Redesigning a Three-Helix Minibinder Against the Thioredoxin Domain of DsbD

The target is the thioredoxin domain of the thiol:disulfide interchange protein DsbD from Haemophilus influenzae.

Target sequence: TTTQSAVENMPVSQVKFKQIKNTEELDRTLAENPHSIAMLDLYADWCVACKEFEKLTFSDPQVQQQFQNILLLQVNMTKNSPENKALMERFNVMGLPTILFFDQQNNEIQGSRVTGFMDADAFSNWLKALH
Starting binder sequence: SEDEFLAEIMEDLLKALEKLREEFPADPRERLEKMSKMTPEERRQFLRNIRRNEEALARLRRRRAQ

Backbone model:
């Protein structure tokens, strides 16, 4: 609508991800989520596919628009720490990139997990389908 | 500029690739030695990470060729 036009003419600010360190912090943060959806991005410094997502998909204005209504969380999985192992085990994560989505009851939304690259159009549509 | 933006993206990707090669050696002998110290679950995760990142590299090569 008309407000959409005004937003489209301005640079879209890159939405900040909240860094979390362990399962306890994740649970607390999800419990305080003001949005209907939360997204947990598991990434690592060695993960080229994760960087591809960041540079080519997350940065896109269309995706950034969708991010405005999502609680955005990240976990840096570079090191194989006990905390990182606990997160991998809790969610049965089999490798990176992995993106998890949680509903209003803080349960993982079935069938929503992203484990491979999506371009901006595909990822934007994925996000829309979660609502 | 567009050239500066593309150079910055490539620099970040090259840094990640350098770290990827350290964590996931391309040389089969080094890879096998590293895997010999892992649990079965760790080996499966290791191999999946290799595959995912090789797929990313293949996509980036195709993008560059266009």
């Amino acid at each position: 609508t008309t407000t959409q036009s005004a937003v489209e003419n301005m640079p879209v600010s890159q939405v900040k991800f909240k860094q979390i360190k362990n399962t306890e912090e994740l649970d607390r943060t999800l419990a305080e989520n003001p949005h209907s959806i939360a997204m947990l991005d598991l990434y690592a410094d060695w993960c080229v596919a994760c960087k591809e997502f960041e540079k080519l998909t997350f940065s896109d204005p269309q995706v950034q628009q969708q991010f405005q209504n999502i609680l955005l969380l990240q976990v840096n999985m570079t090191k194989n720490s006990p905390e990182n192992k606990a997160l991998m085990e809790r969610f049965n994560v089999m490798g990176l990139p992995t993106i998890l989505f949680f509903d209003q009851q803080n349960n993982e939304i079935q069938g929503s997990r992203v484990t491979g690259f999506m371009d901006a159009d595909a990822f934007s549509n994925w996000l829309k389908a979660l609502h | 500029s567009e050239d500066e933006f593309l150079a910055e993206i490539m620099e970040d990707l090259l840094k990640a690739l350098e770290k990827l090669r350290e964590e996931f050696p391309a040389d089969p002998r080094e890879r096998l030695e590293k895997m010999s110290k892992m649990t079965p679950e760790e080996r499966r995760q290791f191999l999946r990470n290799i595959r995912r990142n090789e797929e990313a590299l293949a996509r980036l090569r195709r993008r560059r060729a266009q």

All structures and binding outcomes described here were computed by a structure prediction model; none was measured in a laboratory.

The first mutant carried Leu17Phe/Phe24Leu. With this pair, predicted binding came out weaker than for the current lead, which was still the starting design. Leu17, in the binder's first helix, had only grazed target Val48, while Phe24, in the loop after that helix, had lain against target Trp46. The model settled on no reliable placement for the mutant, so its new contacts cannot be read. Losing an aromatic ring beside Trp46 may have hurt, but the two substitutions were not separated. The lead stayed unchanged.

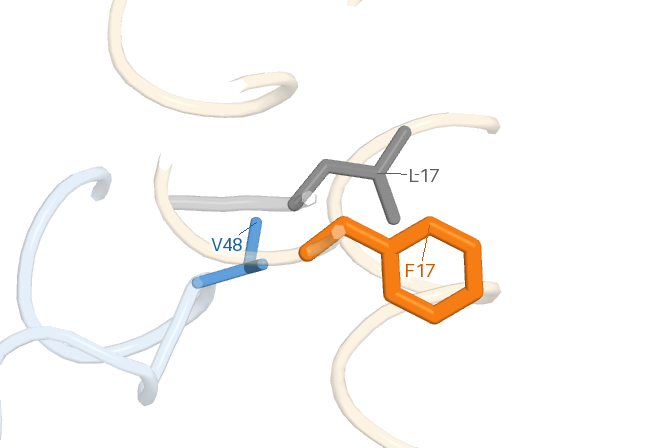
Close-up of Leu17Phe, with the old side chain in gray, the new one in orange and target residue Val48 in blue. These views use one predicted model apiece and draw its polar contacts as dashes; some don't hold up in repeat predictions, and the text doesn't count them.

Next came Ala16His/Asn49Ile. When the pair was introduced into the current lead, predicted binding to the target declined. His16 left Val48, where Ala16 had sat, for Asp45 and Lys51, and hydrogen-bonded to the backbone of Asp45. Ile49, in the third helix, still touched Trp46 but lost the hydrogen bond Asn49 had made to the backbone of Leu96, as expected of a side chain with no polar group. Binder Lys19 also lost its contacts with Asp45 and Trp46. The mutant was set aside.

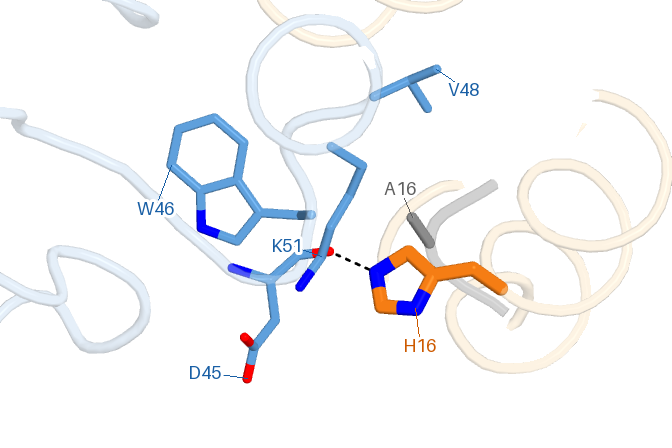
Close-up of Ala16His, with target residues Asp45, Trp46, Val48 and Lys51.

The third mutant combined Asp12Glu/Leu57Ile. Its predicted binding strength seemed far lower than the current lead's. Asp12, in the first helix, had formed a salt bridge with target Lys55; Leu57, in the third, had only brushed Val48. No trustworthy pose emerged. Both changes were conservative, and glutamate keeps the negative charge, so the contacts do not explain so large a drop. The lead was kept.

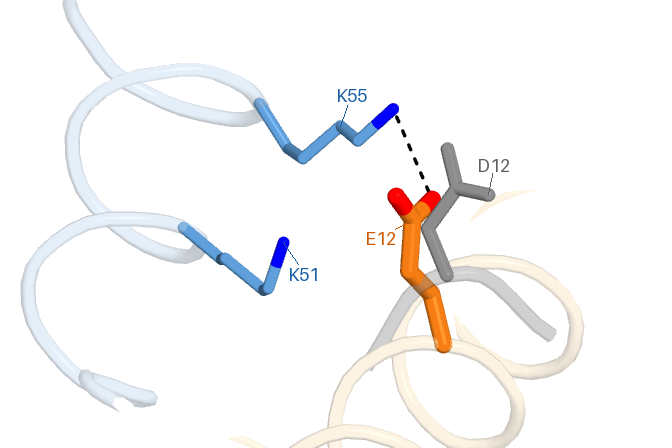
Close-up of Asp12Glu, with target residues Lys51 and Lys55.

Gln45Ile/Arg63Tyr altered both ends of the third helix's contact surface. Following these substitutions, the binder was expected to bind the target about as tightly as the current lead. Ile45 gave up a hydrogen bond to the backbone of Val93, but kept its contact with Met94 and added Met88. Tyr63 stayed against Leu56 and gained a hydrogen bond to Glu52. The new contacts may have offset the lost one. With no gain predicted, the lead did not change.

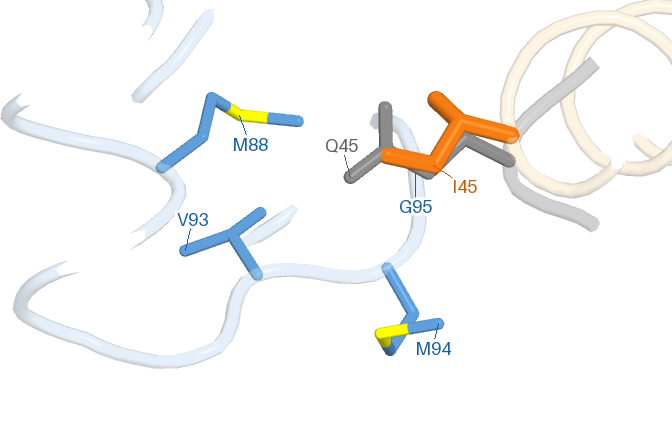
Close-up of Gln45Ile, with target residues Met88, Val93, Met94 and Gly95.

Glu23Asp/Arg52Tyr followed. According to the prediction, the pair made the binder worse at holding the target. Glu23, near the end of the first helix, had rested on Trp46, and Arg52, in the third, had hydrogen-bonded to the backbone of Thr115. The mutant had no dependable pose, so neither replacement's contacts are known and the loss cannot be assigned to one of them. Neither was carried forward.

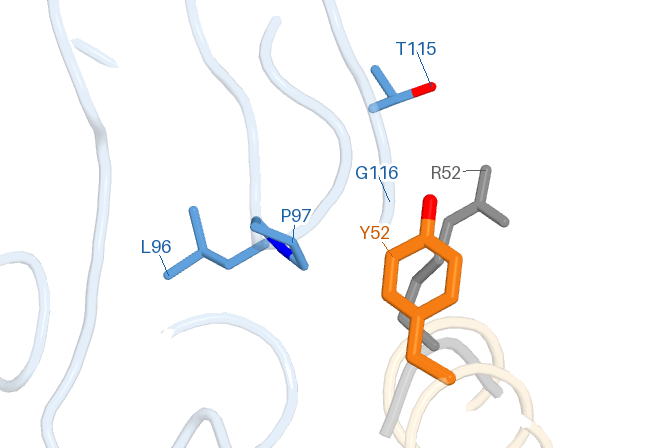
Close-up of Arg52Tyr, with target residues Leu96, Pro97, Thr115 and Gly116.

Asn53Gln/Arg59Tyr changed two third-helix residues. With both in place, predicted binding came out far weaker than for the current lead. Asn53 had hydrogen-bonded to the backbone of Val48 and Ala49; Arg59 had paired with Glu52 in a salt bridge and lain against Phe117. The mutant's position was too uncertain to read. Tyrosine is uncharged and cannot replace that salt bridge, which probably contributed, though glutamine's part remains unknown. The lead stood.

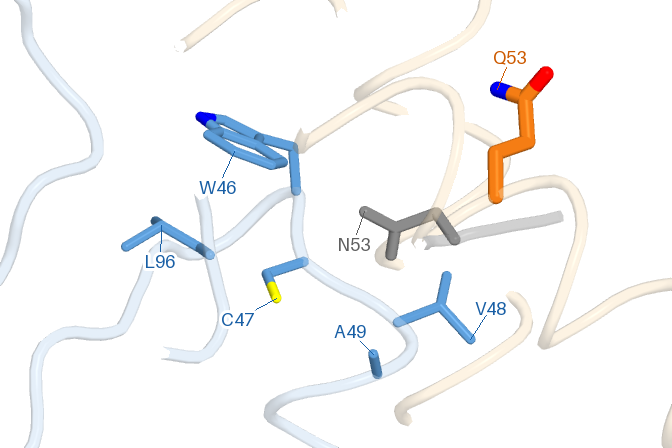
Close-up of Asn53Gln, laid onto the earlier design's pose, with target residues Trp46, Cys47, Val48, Ala49 and Leu96.

Ala16Arg/Glu42Asn returned to position 16. When the pair was introduced into the current lead, predicted binding declined sharply. Ala16 had fitted against Val48, while Glu42, in the third helix, had come only marginally near Lys85. Again the model gave no pose worth interpreting. Arginine is far larger than alanine, so crowding at position 16 is a plausible cause, but Glu42Asn was present too. The mutant was dropped.

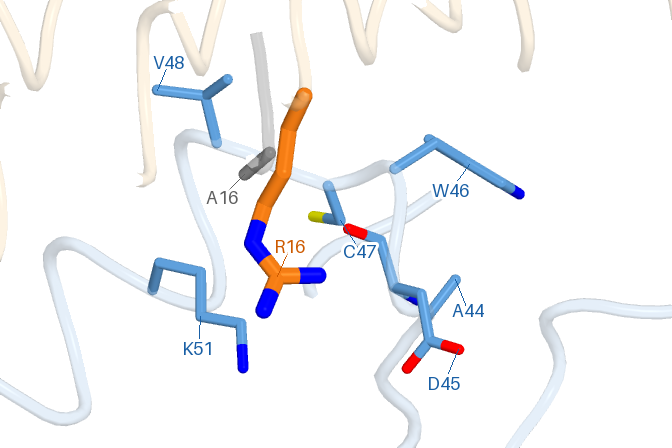
Close-up of Ala16Arg, laid onto the earlier design's pose, with target residues Ala44, Asp45, Trp46, Cys47, Val48 and Lys51.

Leu17Glu/Glu23Lys changed two first-helix positions. Predicted binding strength for this mutant seemed higher than for the current lead. Glu17 touched Val48 as slightly as Leu17 had, and Lys23 still lay against Trp46. Elsewhere, Ile9 reached Leu56, and Arg52 gained contact with Gly95, including a hydrogen bond to its backbone. These additions may have helped, but the contacts do not show which substitution mattered. The mutant became the new lead, carrying Glu17 and Lys23 forward.

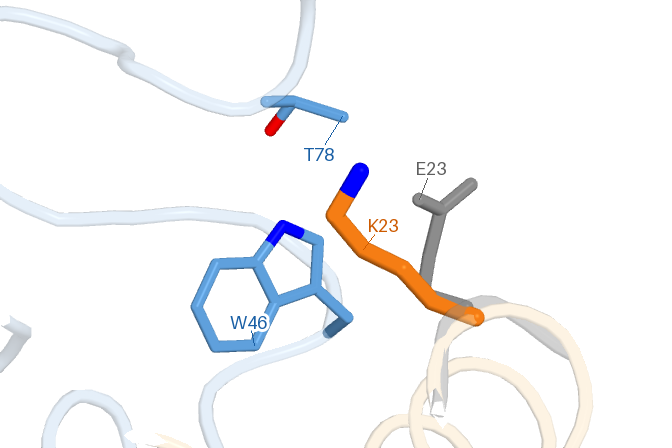
Close-up of Glu23Lys, with target residues Trp46 and Thr78.

Ala16Leu/Lys19Glu was built on that lead. Following these substitutions, the binder was expected to bind the target far less tightly. Leu16 contacted Lys51 instead of Val48. Lys19 had touched Asp45 and Trp46; Glu19 kept no lasting contact. A negative side chain is poorly suited to a site beside Asp45, which may explain part of the loss. New hydrogen bonds from Arg48 to the backbone of Met94 and from Asn53 to that of Trp46 did not compensate. The lead was retained.

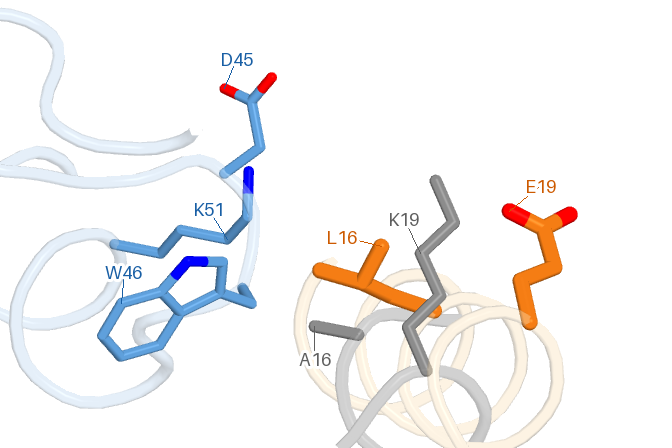
Close-up of Ala16Leu and Lys19Glu, with the old binder laid onto the new pose and target residues Asp45, Trp46 and Lys51.

Leu13Phe/Lys23Asp came next. According to the prediction, the pair made the binder neither better nor worse at holding the target. Phe13, in the first helix, kept Leu13's contacts with Lys51 and Glu52 and added Val48. Asp23 lost Lys23's contact with Trp46, and Phe24 also came away from that residue. The larger ring at position 13 may have balanced these losses. Neither substitution was kept.

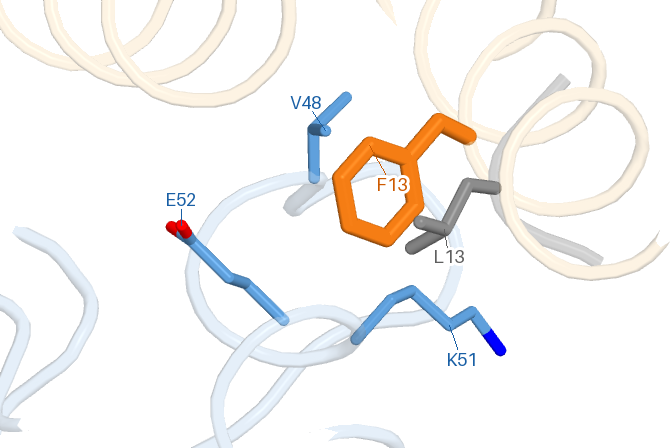
Close-up of Leu13Phe, with target residues Val48, Lys51 and Glu52.

Leu20Ala/Arg52Asn made two side chains smaller. With both, predicted binding came out stronger than for the current lead. Ala20, in the first helix, kept Leu20's contact with Trp46 but not the one with Val48. Arg52 had hydrogen-bonded to the backbone of Gly95 and Pro97; Asn52 bonded instead to that of Leu96. Asn53 also gained a bond to the backbone of Trp46. Fewer contacts with a better outcome is not easily explained, though smaller side chains may have fitted more comfortably. Ala20 and Asn52 joined Glu17 and Lys23 in the new lead.

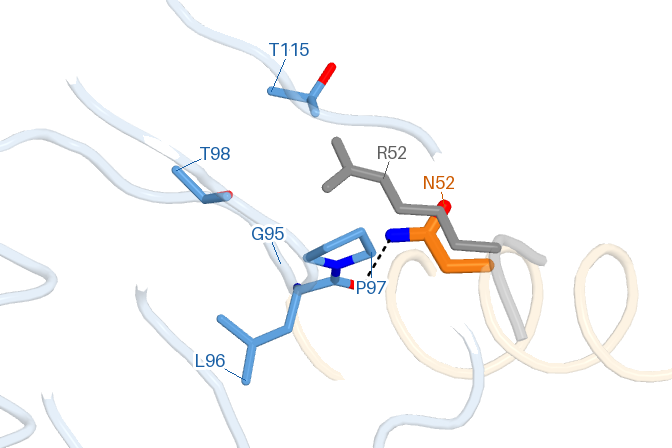
Close-up of Arg52Asn, with target residues Gly95, Leu96, Pro97, Thr98 and Thr115.

Leu13Phe was then tried on this lead with Arg51Glu. When the pair was introduced, predicted binding held steady. Phe13 met Lys51 and Glu52 just as Leu13 had, although Ile9 lost Leu56. Position 51, in the third helix, had no lasting target contact before or after, so even a reversed charge there had little to act on. The lead remained as it was.

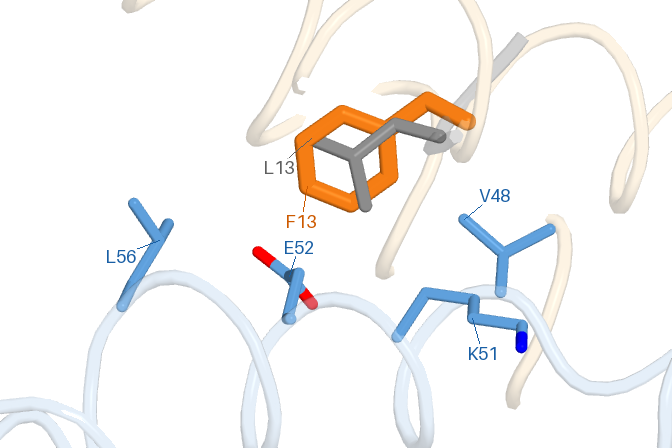
Close-up of Leu13Phe in the mutant with Arg51Glu, with target residues Val48, Lys51, Glu52 and Leu56.

Leu13Phe appeared again, now with Ala26Lys. The mutant's predicted binding strength seemed level with the current lead's. Phe13 once more kept the contacts with Lys51 and Glu52. Residue 26, in the loop after the first helix, made no stable contact as either alanine or lysine. The unchanged contacts fit the unchanged prediction, and the lead was not replaced.

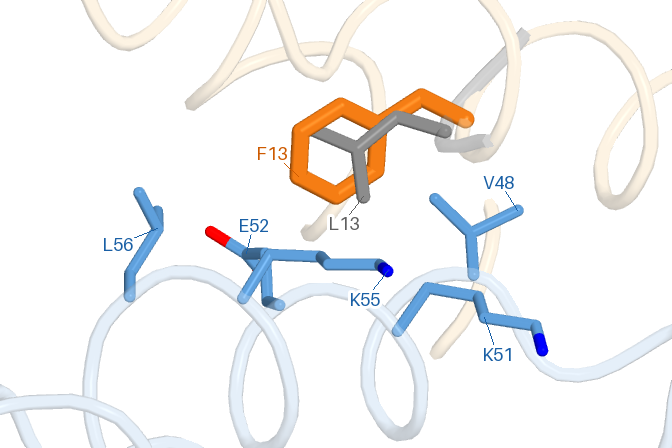
Close-up of Leu13Phe in the mutant with Ala26Lys, with target residues Val48, Lys51, Glu52, Lys55 and Leu56.

Leu13Trp/Asn53Phe placed two bulky aromatic residues at the interface. Following these substitutions, the binder was expected to bind the target far less tightly. Asn53 had hydrogen-bonded to the backbone of Trp46 and Val48, which a phenylalanine side chain cannot do. That loss is a likely contributor, but Trp13 was untested alone, and the pose was too unsure to show what either ring did. The lead stayed in place.

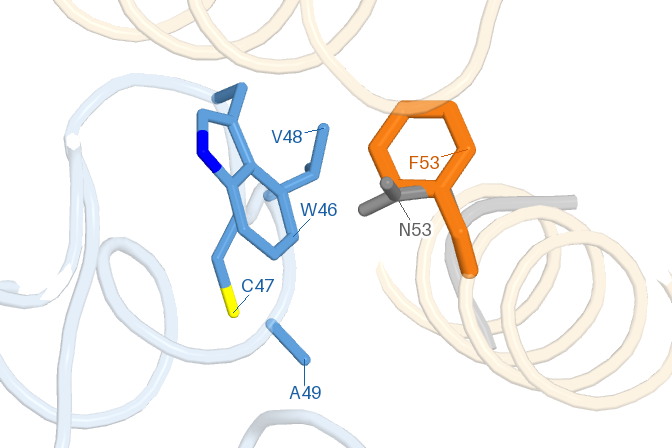
Close-up of Asn53Phe, laid onto the earlier design's pose, with target residues Trp46, Cys47, Val48 and Ala49.

Ala16Lys/Arg48Asp changed one residue in each contacting helix. According to the prediction, the pair made the binder far worse at holding the target. Lys16 formed a salt bridge with Asp45 but left Val48 and came close to the like-charged Lys51. Asp48 kept only a trace of Arg48's contact with Met94. Asp12 switched its salt bridge from Lys55 to Lys51. Repulsion between the two lysines may have contributed. The mutant was discarded.

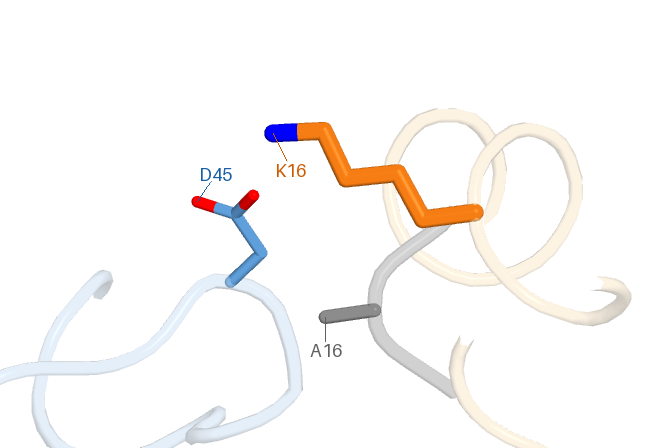
Close-up of Ala16Lys, with the old binder laid onto the new pose and target residue Asp45.

Leu13Phe/Thr39Ser followed. With this pair, predicted binding came out about equal to that of the current lead. Phe13 again covered Lys51 and Glu52, while Ile9 lost Leu56. Residue 39, in a loop, had no steady contact with the target in either form, so its small change had little chance to matter. No substitution was adopted.

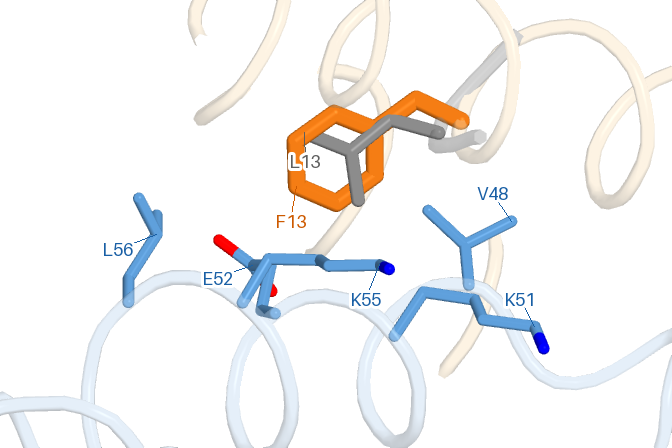
Close-up of Leu13Phe in the mutant with Thr39Ser, with target residues Val48, Lys51, Glu52, Lys55 and Leu56.

Leu57Ser/Arg59Gly trimmed two third-helix side chains. When the pair was introduced into the current lead, predicted binding declined sharply. The binder shifted on the target, and Gln45 lost Met94. Gly59 has no side chain to replace Arg59's salt bridge with Glu52 or its contact with Phe117, a probable part of the loss. Ser57 lost only Leu57's faint touch on Val48. The lead was unchanged.

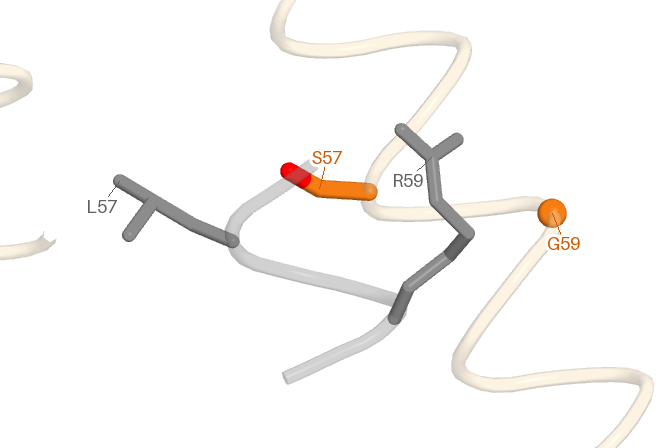
Close-up of Leu57Ser and Arg59Gly, with the old binder laid onto the new pose and no target residue near enough to be drawn.

Leu57Ala/Arg63Pro worked on the same helix. The mutant's predicted binding strength seemed lower than the current lead's. Arg63 had formed a salt bridge with Glu52 and lain against Leu56; Pro63 did neither. Proline is uncharged and fits poorly within a helix, so it may account for much of the decline, although Ala57 also lost its slight contact with Val48. Neither change was kept.

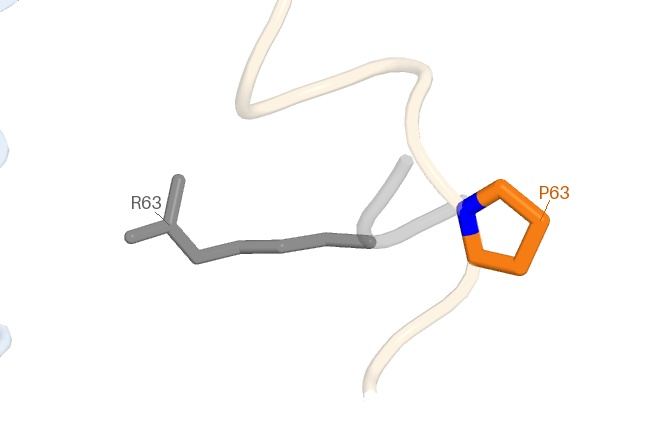
Close-up of Arg63Pro, with the old binder laid onto the new pose and no target residue near enough to be drawn.

The last mutant, Ala20Leu/Lys23Ala, restored the original leucine at position 20. Following these substitutions, the binder was expected to bind the target less tightly. Leu20 merely skimmed Trp46, where Ala20 had made firm contact, while Ala23 still touched it. The bulkier leucine may have fitted less well here, but the loss of Lys23 cannot be excluded as a cause. The lead held.

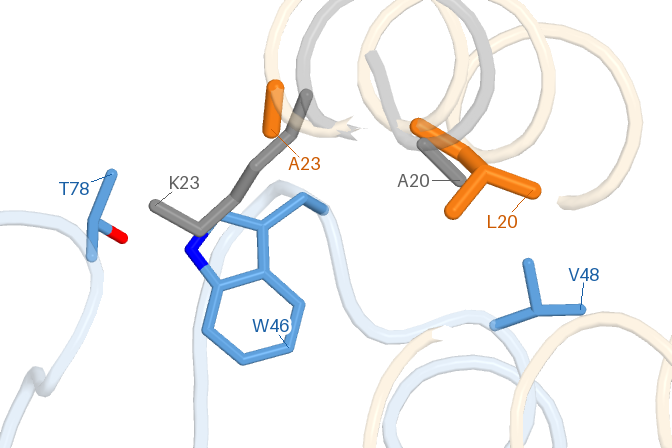
Close-up of Ala20Leu and Lys23Ala, with target residues Trp46, Val48 and Thr78.

The overall best was therefore the Leu20Ala/Arg52Asn mutant, which differs from the starting design by Leu17Glu, Leu20Ala, Glu23Lys and Arg52Asn. Its predicted binding was far stronger than the starting design's.

Final binder sequence: SEDEFLAEIMEDLLKAEEKAREKFPADPRERLEKMSKMTPEERRQFLRNIRNNEEALARLRRRRAQ

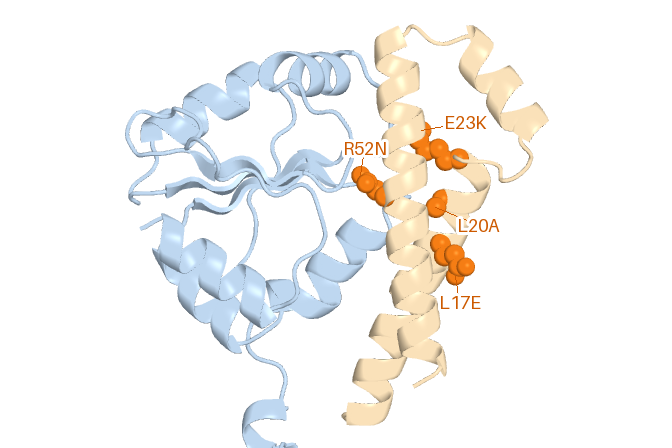
The whole final complex, with the target in pale blue, the binder in pale orange and the side chains that differ from the start as orange spheres.

The predictions favor a binder that lays two helices across this target. Around target Trp46 and Val48, the first helix needs small or modest side chains. Ala16 is the clearest case: histidine, arginine, leucine and lysine all accompanied losses there, though always alongside a second change. Ala20 belongs to the best design, and Lys19 suits the site beside Asp45 better than a glutamate appears to. Position 13 accepts leucine or phenylalanine equally well against Lys51 and Glu52.

The third helix needs polar side chains that can reach the target's exposed backbone. Asn49, Asn52 and Asn53 do this around Trp46, Val48 and Leu96, and replacing Asn49 or Asn53 always coincided with a loss. Arg59 should stay positive to pair with Glu52. Arg63 also pairs with it, but tyrosine was tolerated there, whereas proline came with a decline. Near Met88 and Met94, position 45 accepts glutamine or isoleucine.

What to avoid, on this evidence, is bulk at position 16, negative charge beside Asp45, and loss of the asparagines or of Arg59. Asp12, facing Lys55, and Leu57 are also best left alone, although their changes were never tested singly. Positions 26, 39 and 51 touch nothing lasting and offer little to gain or lose.